Side-chain replacements in a nanobody directed at a Sel1 repeat protein

A tyrosine projects from one of the helices of the target, a Sel1 repeat family protein from Plectus sambesii, offering a binder both an aromatic face and a hydroxyl group. Around it lie small alanines, nonpolar side chains, glutamines and acidic residues. The binder is a nanobody of 120 residues, numbered sequentially along its chain rather than by an antibody scheme. All structures and binding outcomes described here are computed, and none is measured.

Target sequence: MYGMGKGVPQSDEEAVKWSRKAAEQGYAEAQFIMGMMYQEGKGVPQSDEEAVKWYKKAAGQGLAEAQANLGVMYQNGQGVPRSDEEAVKWYKKAAGQGLAEAQAYLALINMEKPGDQ

Starting nanobody: DVQLVESGGGLVQPGGSLRLSCAASGDISSSRGVGWYRQAPGKQRELVATIARGGGTKYADSVKGRFTISRDNAKNTVYLQMNSLRPEDTAVYYCNAILTSRGRFLKFYWGQGTLVTVSS

Folding the sequences together gives this model.
Amino acid sequence: MYGMGKGVPQSDEEAVKWSRKAAEQGYAEAQFIMGMMYQEGKGVPQSDEEAVKWYKKAAGQGLAEAQANLGVMYQNGQGVPRSDEEAVKWYKKAAGQGLAEAQAYLALINMEKPGDQ
Amino acid sequence: DVQLVESGGGLVQPGGSLRLSCAASGDISSSRGVGWYRQAPGKQRELVATIARGGGTKYADSVKGRFTISRDNAKNTVYLQMNSLRPEDTAVYYCNAILTSRGRFLKFYWGQGTLVTVSS
């Protein structure tokens, strides 16, 4: 995950420093890590809005895991206005790359539509 | 956290049947969905069947009419009844559960898998 030399960060804050540097240079996996760290509040103050910003960058570069997580953010309205339509678009991209989690999310969102309860 | 343990795999002739079981260590009755995936050698893991919290089911086209997913909440167990098995159903079968963590995001849990071999 840290991908930058062989050093091991001593804390979540150090991990964020390393990941941010790589993410700012455009590395999609580092951008995805930054998204997760903000979503969990790990090494940074928790922020769904910041998580979405980083997930969008990684998802825009085609990282399937970021596409799936961005879909979840839209489905739940976390850091963006809630939108099942946007969630499905991102789930389809990740599932099209073979990501099992996205296949499940796509299948389940269609079965949990309003009125199907 | 939840642990999932699959069982019921084995060697079976084409046209035969198997019933897979997935026992969960934690309560999965409130999960968003539980399901079965499979992975054949050299291929990506693919969705086989899923059952949503409300009872709705979805199947891969390749197994429709032959496989049935079900759950038994009293036993905290998910089943996959596999009938009319074909050699192309040969794969490691994985159970999964999708739970909401802290009310905010989904967590995806996998079992370790059970091998199904369909061979003449």

In the starting model, the nanobody's CDR3 gathers I98, L106 and F108 around that tyrosine, target Y105. Framework residues Y37 and W110 rest on target A100, CDR2 lies against target M111, and arginines in CDR1 and CDR3 form salt bridges. Each variant is made from the best design so far, called the incumbent, and compared with it.

The first variant combines F105Y and F108W in CDR3. The binder's F105 only grazes target Q39 and Q78, while F108 lies against target E101, A104 and Y105. With these replacements, the predicted association deteriorates sharply. No reliable pose emerges. The larger indole may not fit at position 108, but the two changes cannot be judged separately.

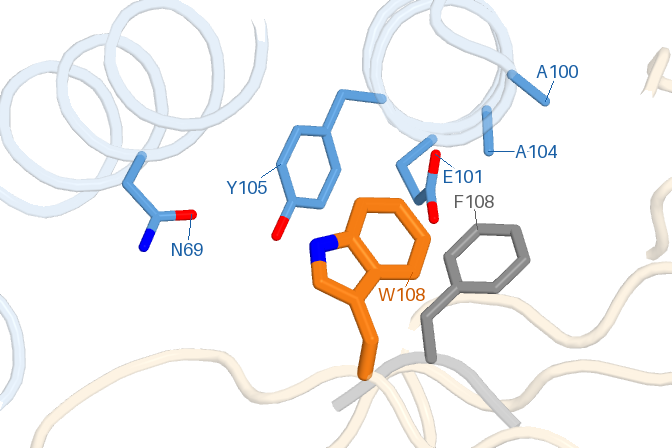
F108W beside target A100, E101, A104 and Y105, with the old side chain gray, the new one orange and the target's residues blue. These views use one predicted model apiece and draw its polar contacts as dashes; the discussion ignores those that don't recur across predictions.

R104Q replaces a CDR3 arginine that forms a salt bridge with target D48 and a backbone hydrogen bond to Q78. In this model, the replacement appears to leave the nanobody worse at binding. Its placement becomes uncertain. Glutamine keeps a fairly long side chain without the charge that pairs with D48, which may account for the decline.

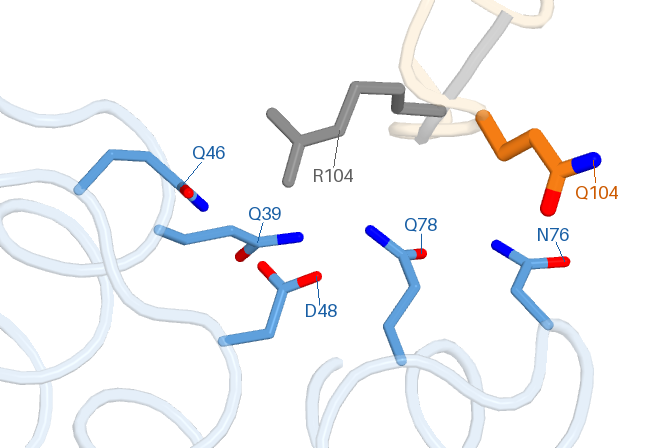
R104Q with target Q39, Q46, D48, N76 and Q78.

G56I puts a branched side chain on a CDR2 glycine that just brushes target M111. The replacement is predicted to reduce affinity. The model cannot settle on a complex, so the cause is unclear, although isoleucine tolerates far fewer backbone conformations than glycine.

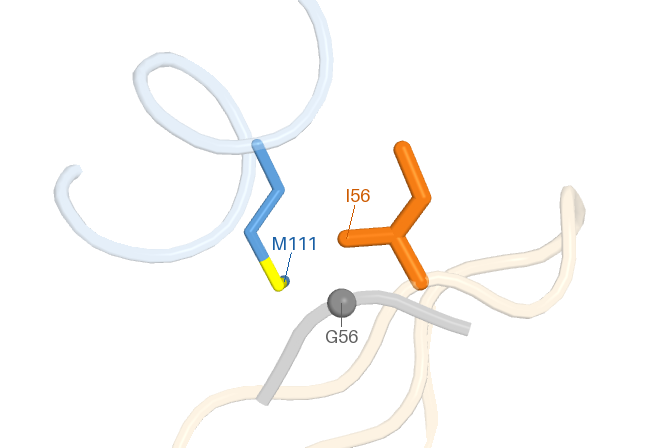
G56I beside target M111.

A52P and G56Y alter CDR2 together, where A52 rests against target M111 and G56 lies at the edge of the same residue. With this pair, the modelled association seems to deteriorate greatly. No dependable pose is found. Proline restricts the backbone and tyrosine adds considerable bulk, and either could distort the loop.

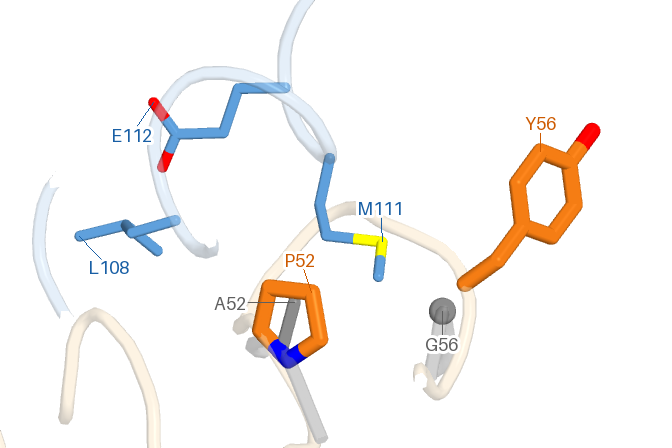
A52P and G56Y with target L108, M111 and E112.

G33T concerns a CDR1 glycine in faint contact with target L108. In the model, it appears to leave the nanobody much worse at binding. The complex is again too uncertain to interpret. Slight as the original contact is, the position may have no room for a branched side chain, or may depend on glycine's flexibility.

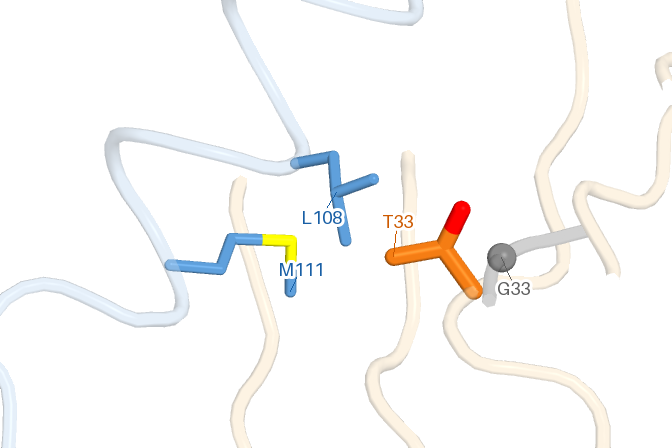
G33T with target L108 and M111.

L106N substitutes a polar amide for the CDR3 leucine that lies against target V72 and Y105. The predicted effect is a large gain in affinity, and this variant becomes the incumbent. The asparagine gives up V72 but stays against target Y105 and now hydrogen-bonds to it. Elsewhere, binder L47 settles onto target Q103, while binder I98 leaves the tyrosine. The likely advantage is that asparagine, similar in size to leucine, answers the tyrosine's polar character as well as its ring.

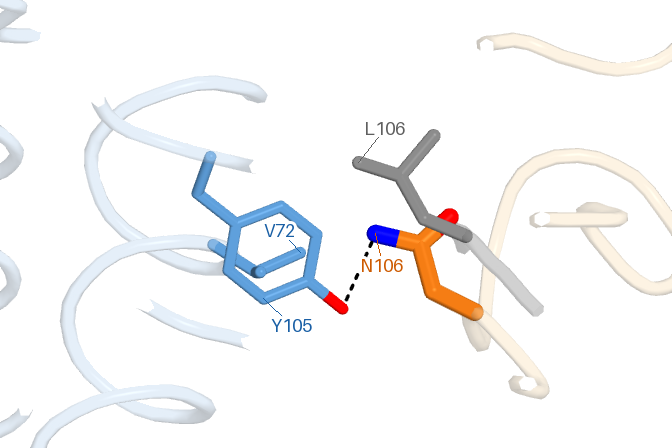
L106N with target V72 and Y105.

G56I returns on the new incumbent, whose G56 still only skims target M111. With the isoleucine, the computed association seems to deteriorate. This time a pose is available, showing I56 against M111, but binder Y37 loses its hydrogen bond to the backbone of target A100 and binder L47 no longer packs against Q103. The local contact may come at the price of shifting the framework.

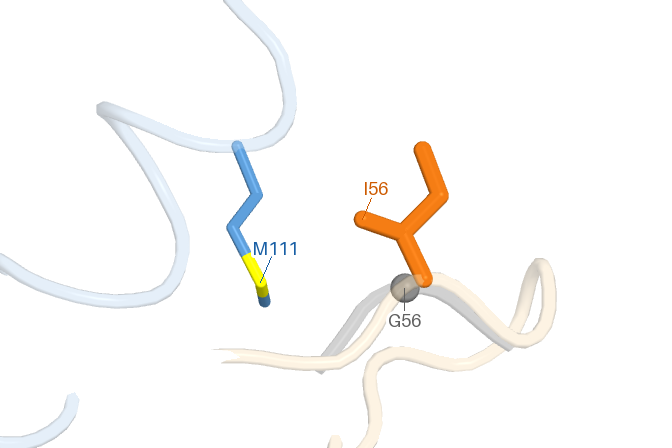
G56I and the neighbouring target M111.

K58V shortens a CDR2 lysine that lies across target A107 and M111. In this model, the nanobody appears no better or worse at binding, and the incumbent stays. Valine keeps both contacts, suggesting that the lysine contributes through its hydrocarbon stem and that its charge is dispensable.

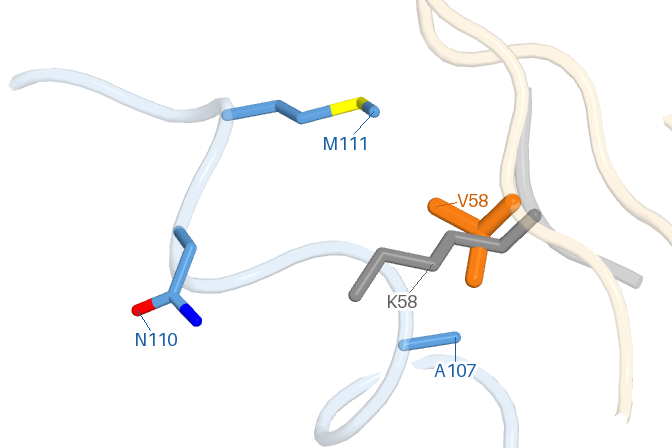
K58V with target A107, N110 and M111.

R32L exchanges the CDR1 arginine that forms a salt bridge with target E112 for a nonpolar residue. The replacement is predicted to be roughly neutral for affinity and is not carried forward. Leucine loses the bridge and makes only a glancing contact with target L108. The charge pair evidently adds little at this stage, perhaps because water competes well for it.

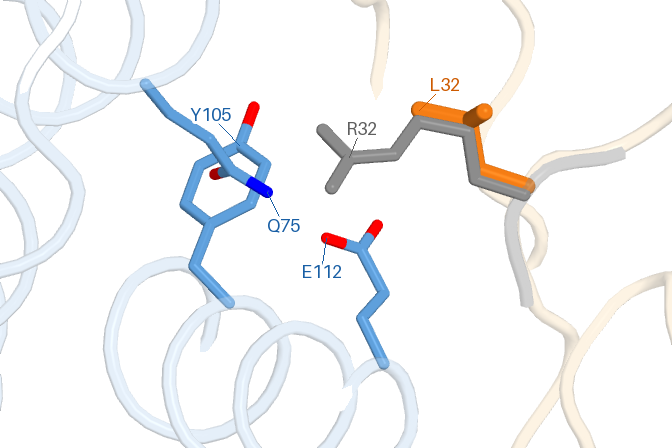
R32L with target Q75, Y105 and E112.

F108Y adds a hydroxyl to the CDR3 ring seated against target E101, A104 and Y105. With this small addition, the predicted association deteriorates severely. No trustworthy pose remains. A plausible reading is that the ring fits closely, leaving the hydroxyl neither space nor a suitable partner.

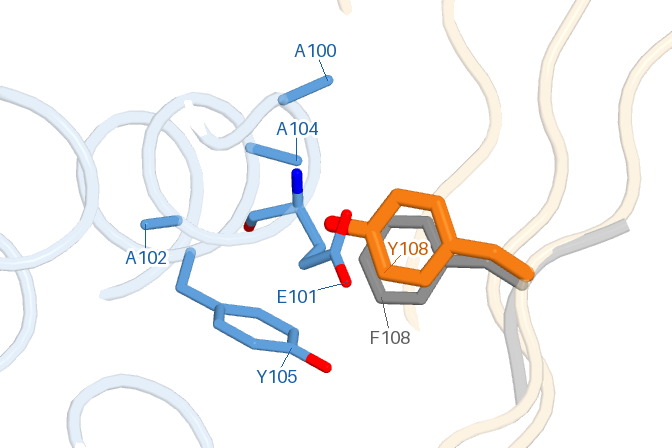
F108Y with target A100, E101, A102, A104 and Y105.

K58E and R104G together remove positive charge from CDR2 and CDR3. In the incumbent, K58 lies on target A107 and M111, while R104 pairs with target D48 and hydrogen-bonds to Q46 and, through the backbone, to Q39. In this model, the pair appears to leave the nanobody better at binding, and both replacements are carried forward. E58 retains the lysine's contacts, whereas G104 only brushes target Q39, V72, N76 and Q78. Glycine may let the loop settle in a way that glutamine could not, compensating for the lost salt bridge, but neither replacement is tested alone and the credit cannot be assigned.

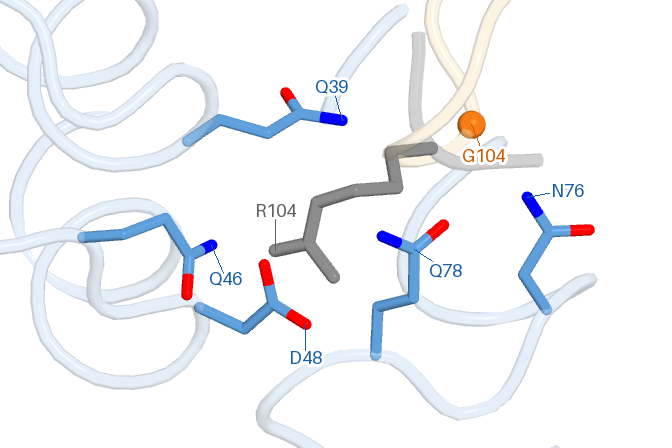
R104G with target Q39, Q46, D48, N76 and Q78.

G103N and F105K fall on either side of the new glycine. The binder's G103 makes backbone hydrogen bonds to target Q39 and Q78, and its F105 now lies against target M36, Q39 and E40. The combination is predicted to reduce affinity. N103 keeps only the bond to Q78, and K105 forms a salt bridge with E40 but abandons M36 and Q39. The new charge pair apparently fails to repay these losses, though the share of each replacement is unknown.

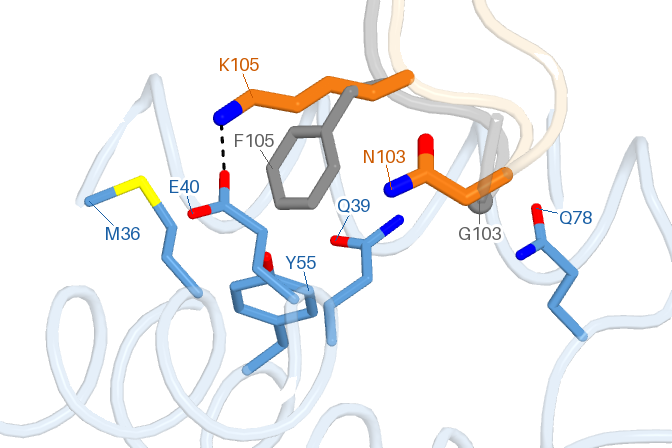
G103N and F105K with target M36, Q39, E40, Y55 and Q78.

R32N and G33Y change adjacent CDR1 residues. By now R32 hydrogen-bonds to target Q75 and lies against Y105 and E112, keeping its salt bridge to the latter, while G33 barely reaches target L108. With both replacements, the modelled association seems to deteriorate drastically. No convincing complex is obtained. Crowding at position 33 would agree with the G33T result, but shortening the arginine could also contribute.

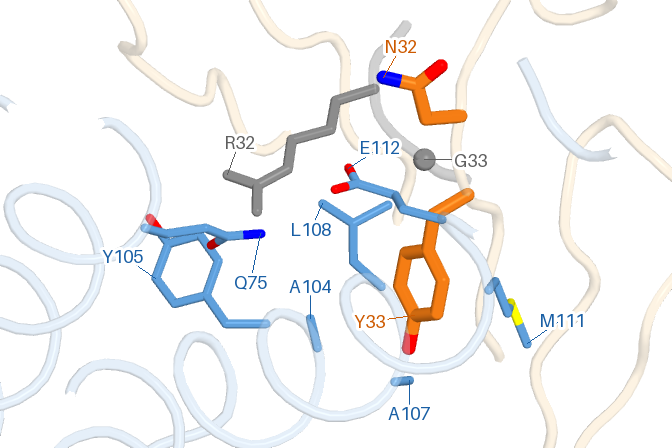
R32N and G33Y with target Q75, Y105, L108, M111 and E112.

G54D and G104E introduce acids into CDR2 and CDR3. G54 has only a fleeting contact with target Q117, and G104 lightly meets target Q39, V72, N76 and Q78. In the model, the nanobody appears worse at binding. D54 finds no lasting partner, although E104 hydrogen-bonds to target N76 and rests on Q78. These gains may be outweighed by the loss of glycine's flexibility or by the added charge, at either position.

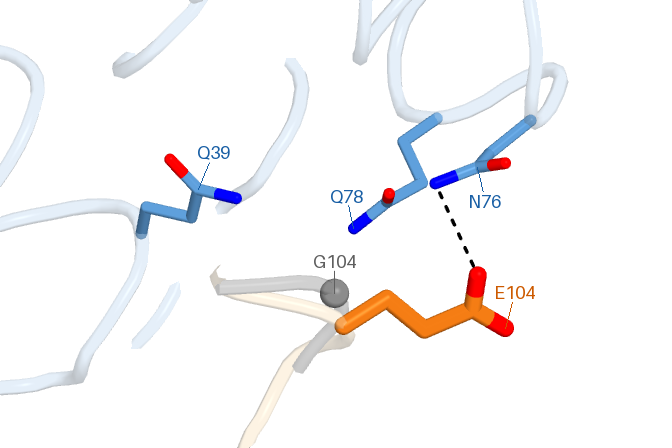
G104E with target Q39, N76 and Q78.

F108Y is tried again on the present incumbent, where the phenylalanine still sits against target E101, A104 and Y105. The prediction is a large loss of affinity. Here the new tyrosine can be placed, and it keeps E101 and Y105 but loses A104. This supports the inference that the hydroxyl displaces the ring from a close fit over the small alanine.

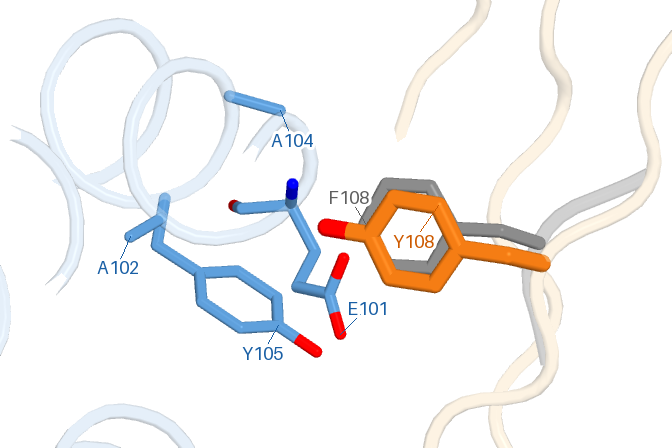
F108Y with target E101, A102, A104 and Y105.

T100E replaces a CDR3 threonine that has no persistent contact with the target. With the glutamate, the predicted association improves, and the variant becomes the incumbent. E100 makes no stable contact either, so the contacts do not explain the gain. An indirect effect on the shape of the loop is possible.

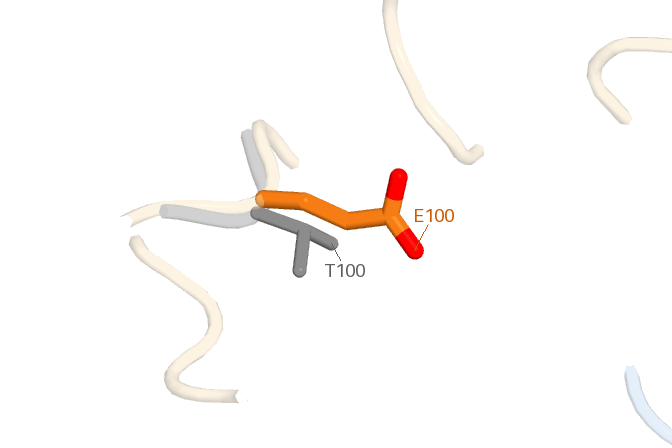
T100E, with no target residue near enough to be drawn.

N106L restores the original leucine in place of the asparagine that rests on and hydrogen-bonds to target Y105. In this model, the reversion appears to leave the nanobody far worse at binding. Leucine lies against target Q75 and Y105 without that bond, and binder R32 loses its bond to Q75 and its packing against Y105 and E112. Binder E58, I98 and W110 pick up contacts with target N110, A104 and E101, respectively, but these do not compensate. Together with L106N, the result suggests that the amide helps organize the interface around the tyrosine.

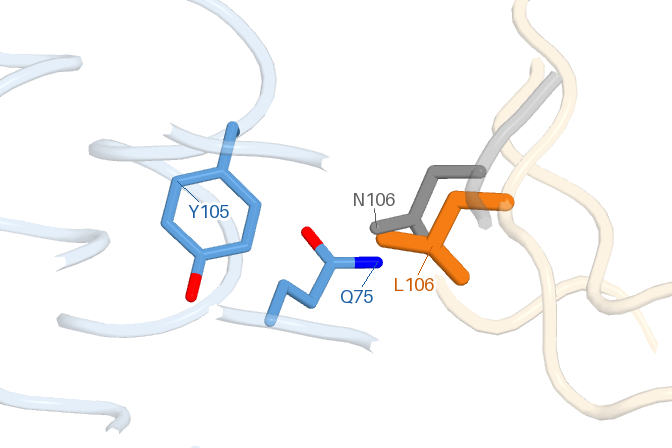
N106L with target Q75 and Y105, the old binder laid onto the new pose.

G103S adds a small polar side chain to the CDR3 glycine that makes backbone hydrogen bonds to target Q39 and Q78. The replacement is predicted to lower affinity. Serine keeps only the bond to Q78, and the surroundings rearrange. Binder F105 trades target M36 for N69, binder R32 trades target Q75 and Y105 for L108, and binder G104 gains a backbone bond to target N76. Even a small side chain seems to alter the course of the loop.

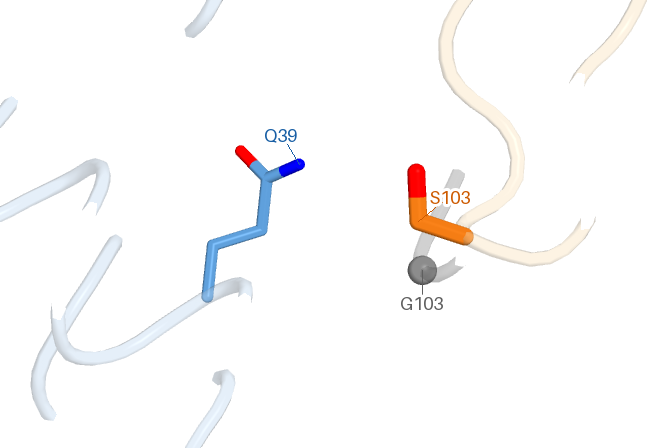
G103S beside target Q39.

G103D places an acid at the same glycine, with its backbone bonds to target Q39 and Q78. With aspartate, the computed association seems to deteriorate. D103 keeps the bond to Q78 and hydrogen-bonds to Q39, though no longer through the backbone, and its charge lies close to target E40. R32, G104 and F105 of the binder shift just as they do with serine. Repulsion may add to the cost, but the shared rearrangement points to the loss of glycine as the common cause.

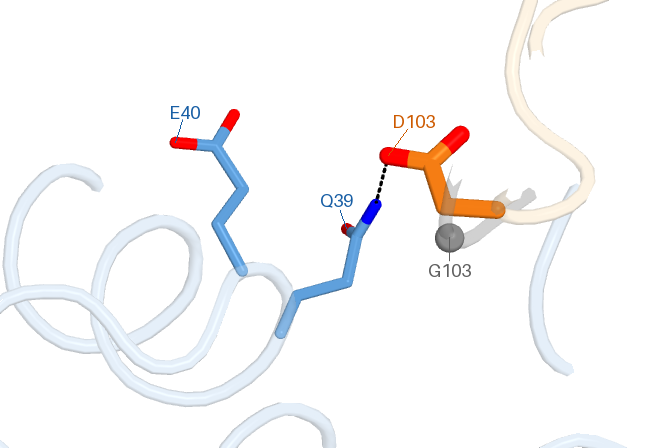
G103D with target Q39 and E40.

The best design overall carries K58E, T100E, R104G and L106N. It is predicted to bind far better than the starting nanobody, and its interface is modelled with confidence.

Final nanobody: DVQLVESGGGLVQPGGSLRLSCAASGDISSSRGVGWYRQAPGKQRELVATIARGGGTEYADSVKGRFTISRDNAKNTVYLQMNSLRPEDTAVYYCNAILESRGGFNKFYWGQGTLVTVSS

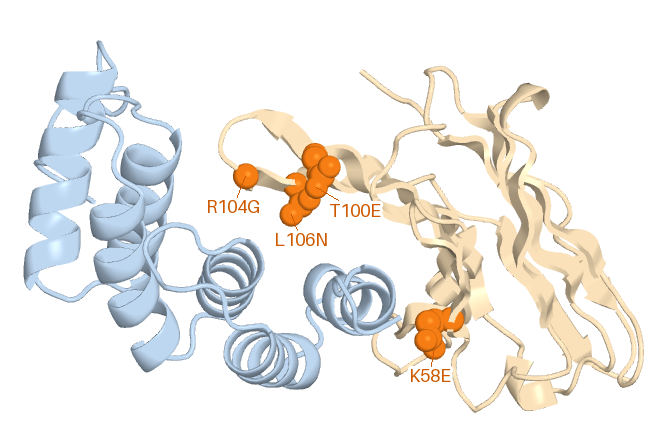
The whole final complex, with the target pale blue, the binder pale orange and the side chains that differ from the start as orange spheres.

The predictions favor a binder that meets target Y105 with both packing and a hydrogen bond. Asparagine at binder position 106 supplies both, while an unsubstituted phenylalanine at 108 fits against target E101, A104 and Y105. Glycine is favored at 103, where the backbone bonds to target Q39 and Q78, and the neighbouring F105 covers target M36, Q39 and E40. Framework residues Y37, R45, L47 and W110 hold target A100 and Q103, although their side chains are not varied here. At target A107 and M111, position 58 accepts lysine, valine or glutamate, each offering some hydrocarbon surface. Glycine at 104 is favored in company with E58, and glutamate at 100 is favored for reasons the contacts do not reveal.

The predictions argue against tyrosine at 108, leucine at 106, and the side chains tried in place of glycine at 33, 56 and 103. They give little support to pursuing salt bridges for their own sake, since the bridge to target E112 can be lost at little apparent cost, the best design lacks the one to D48, and a new one to E40 does not rescue its variant. In these models, the target prefers close fit and a well-placed polar group to added bulk.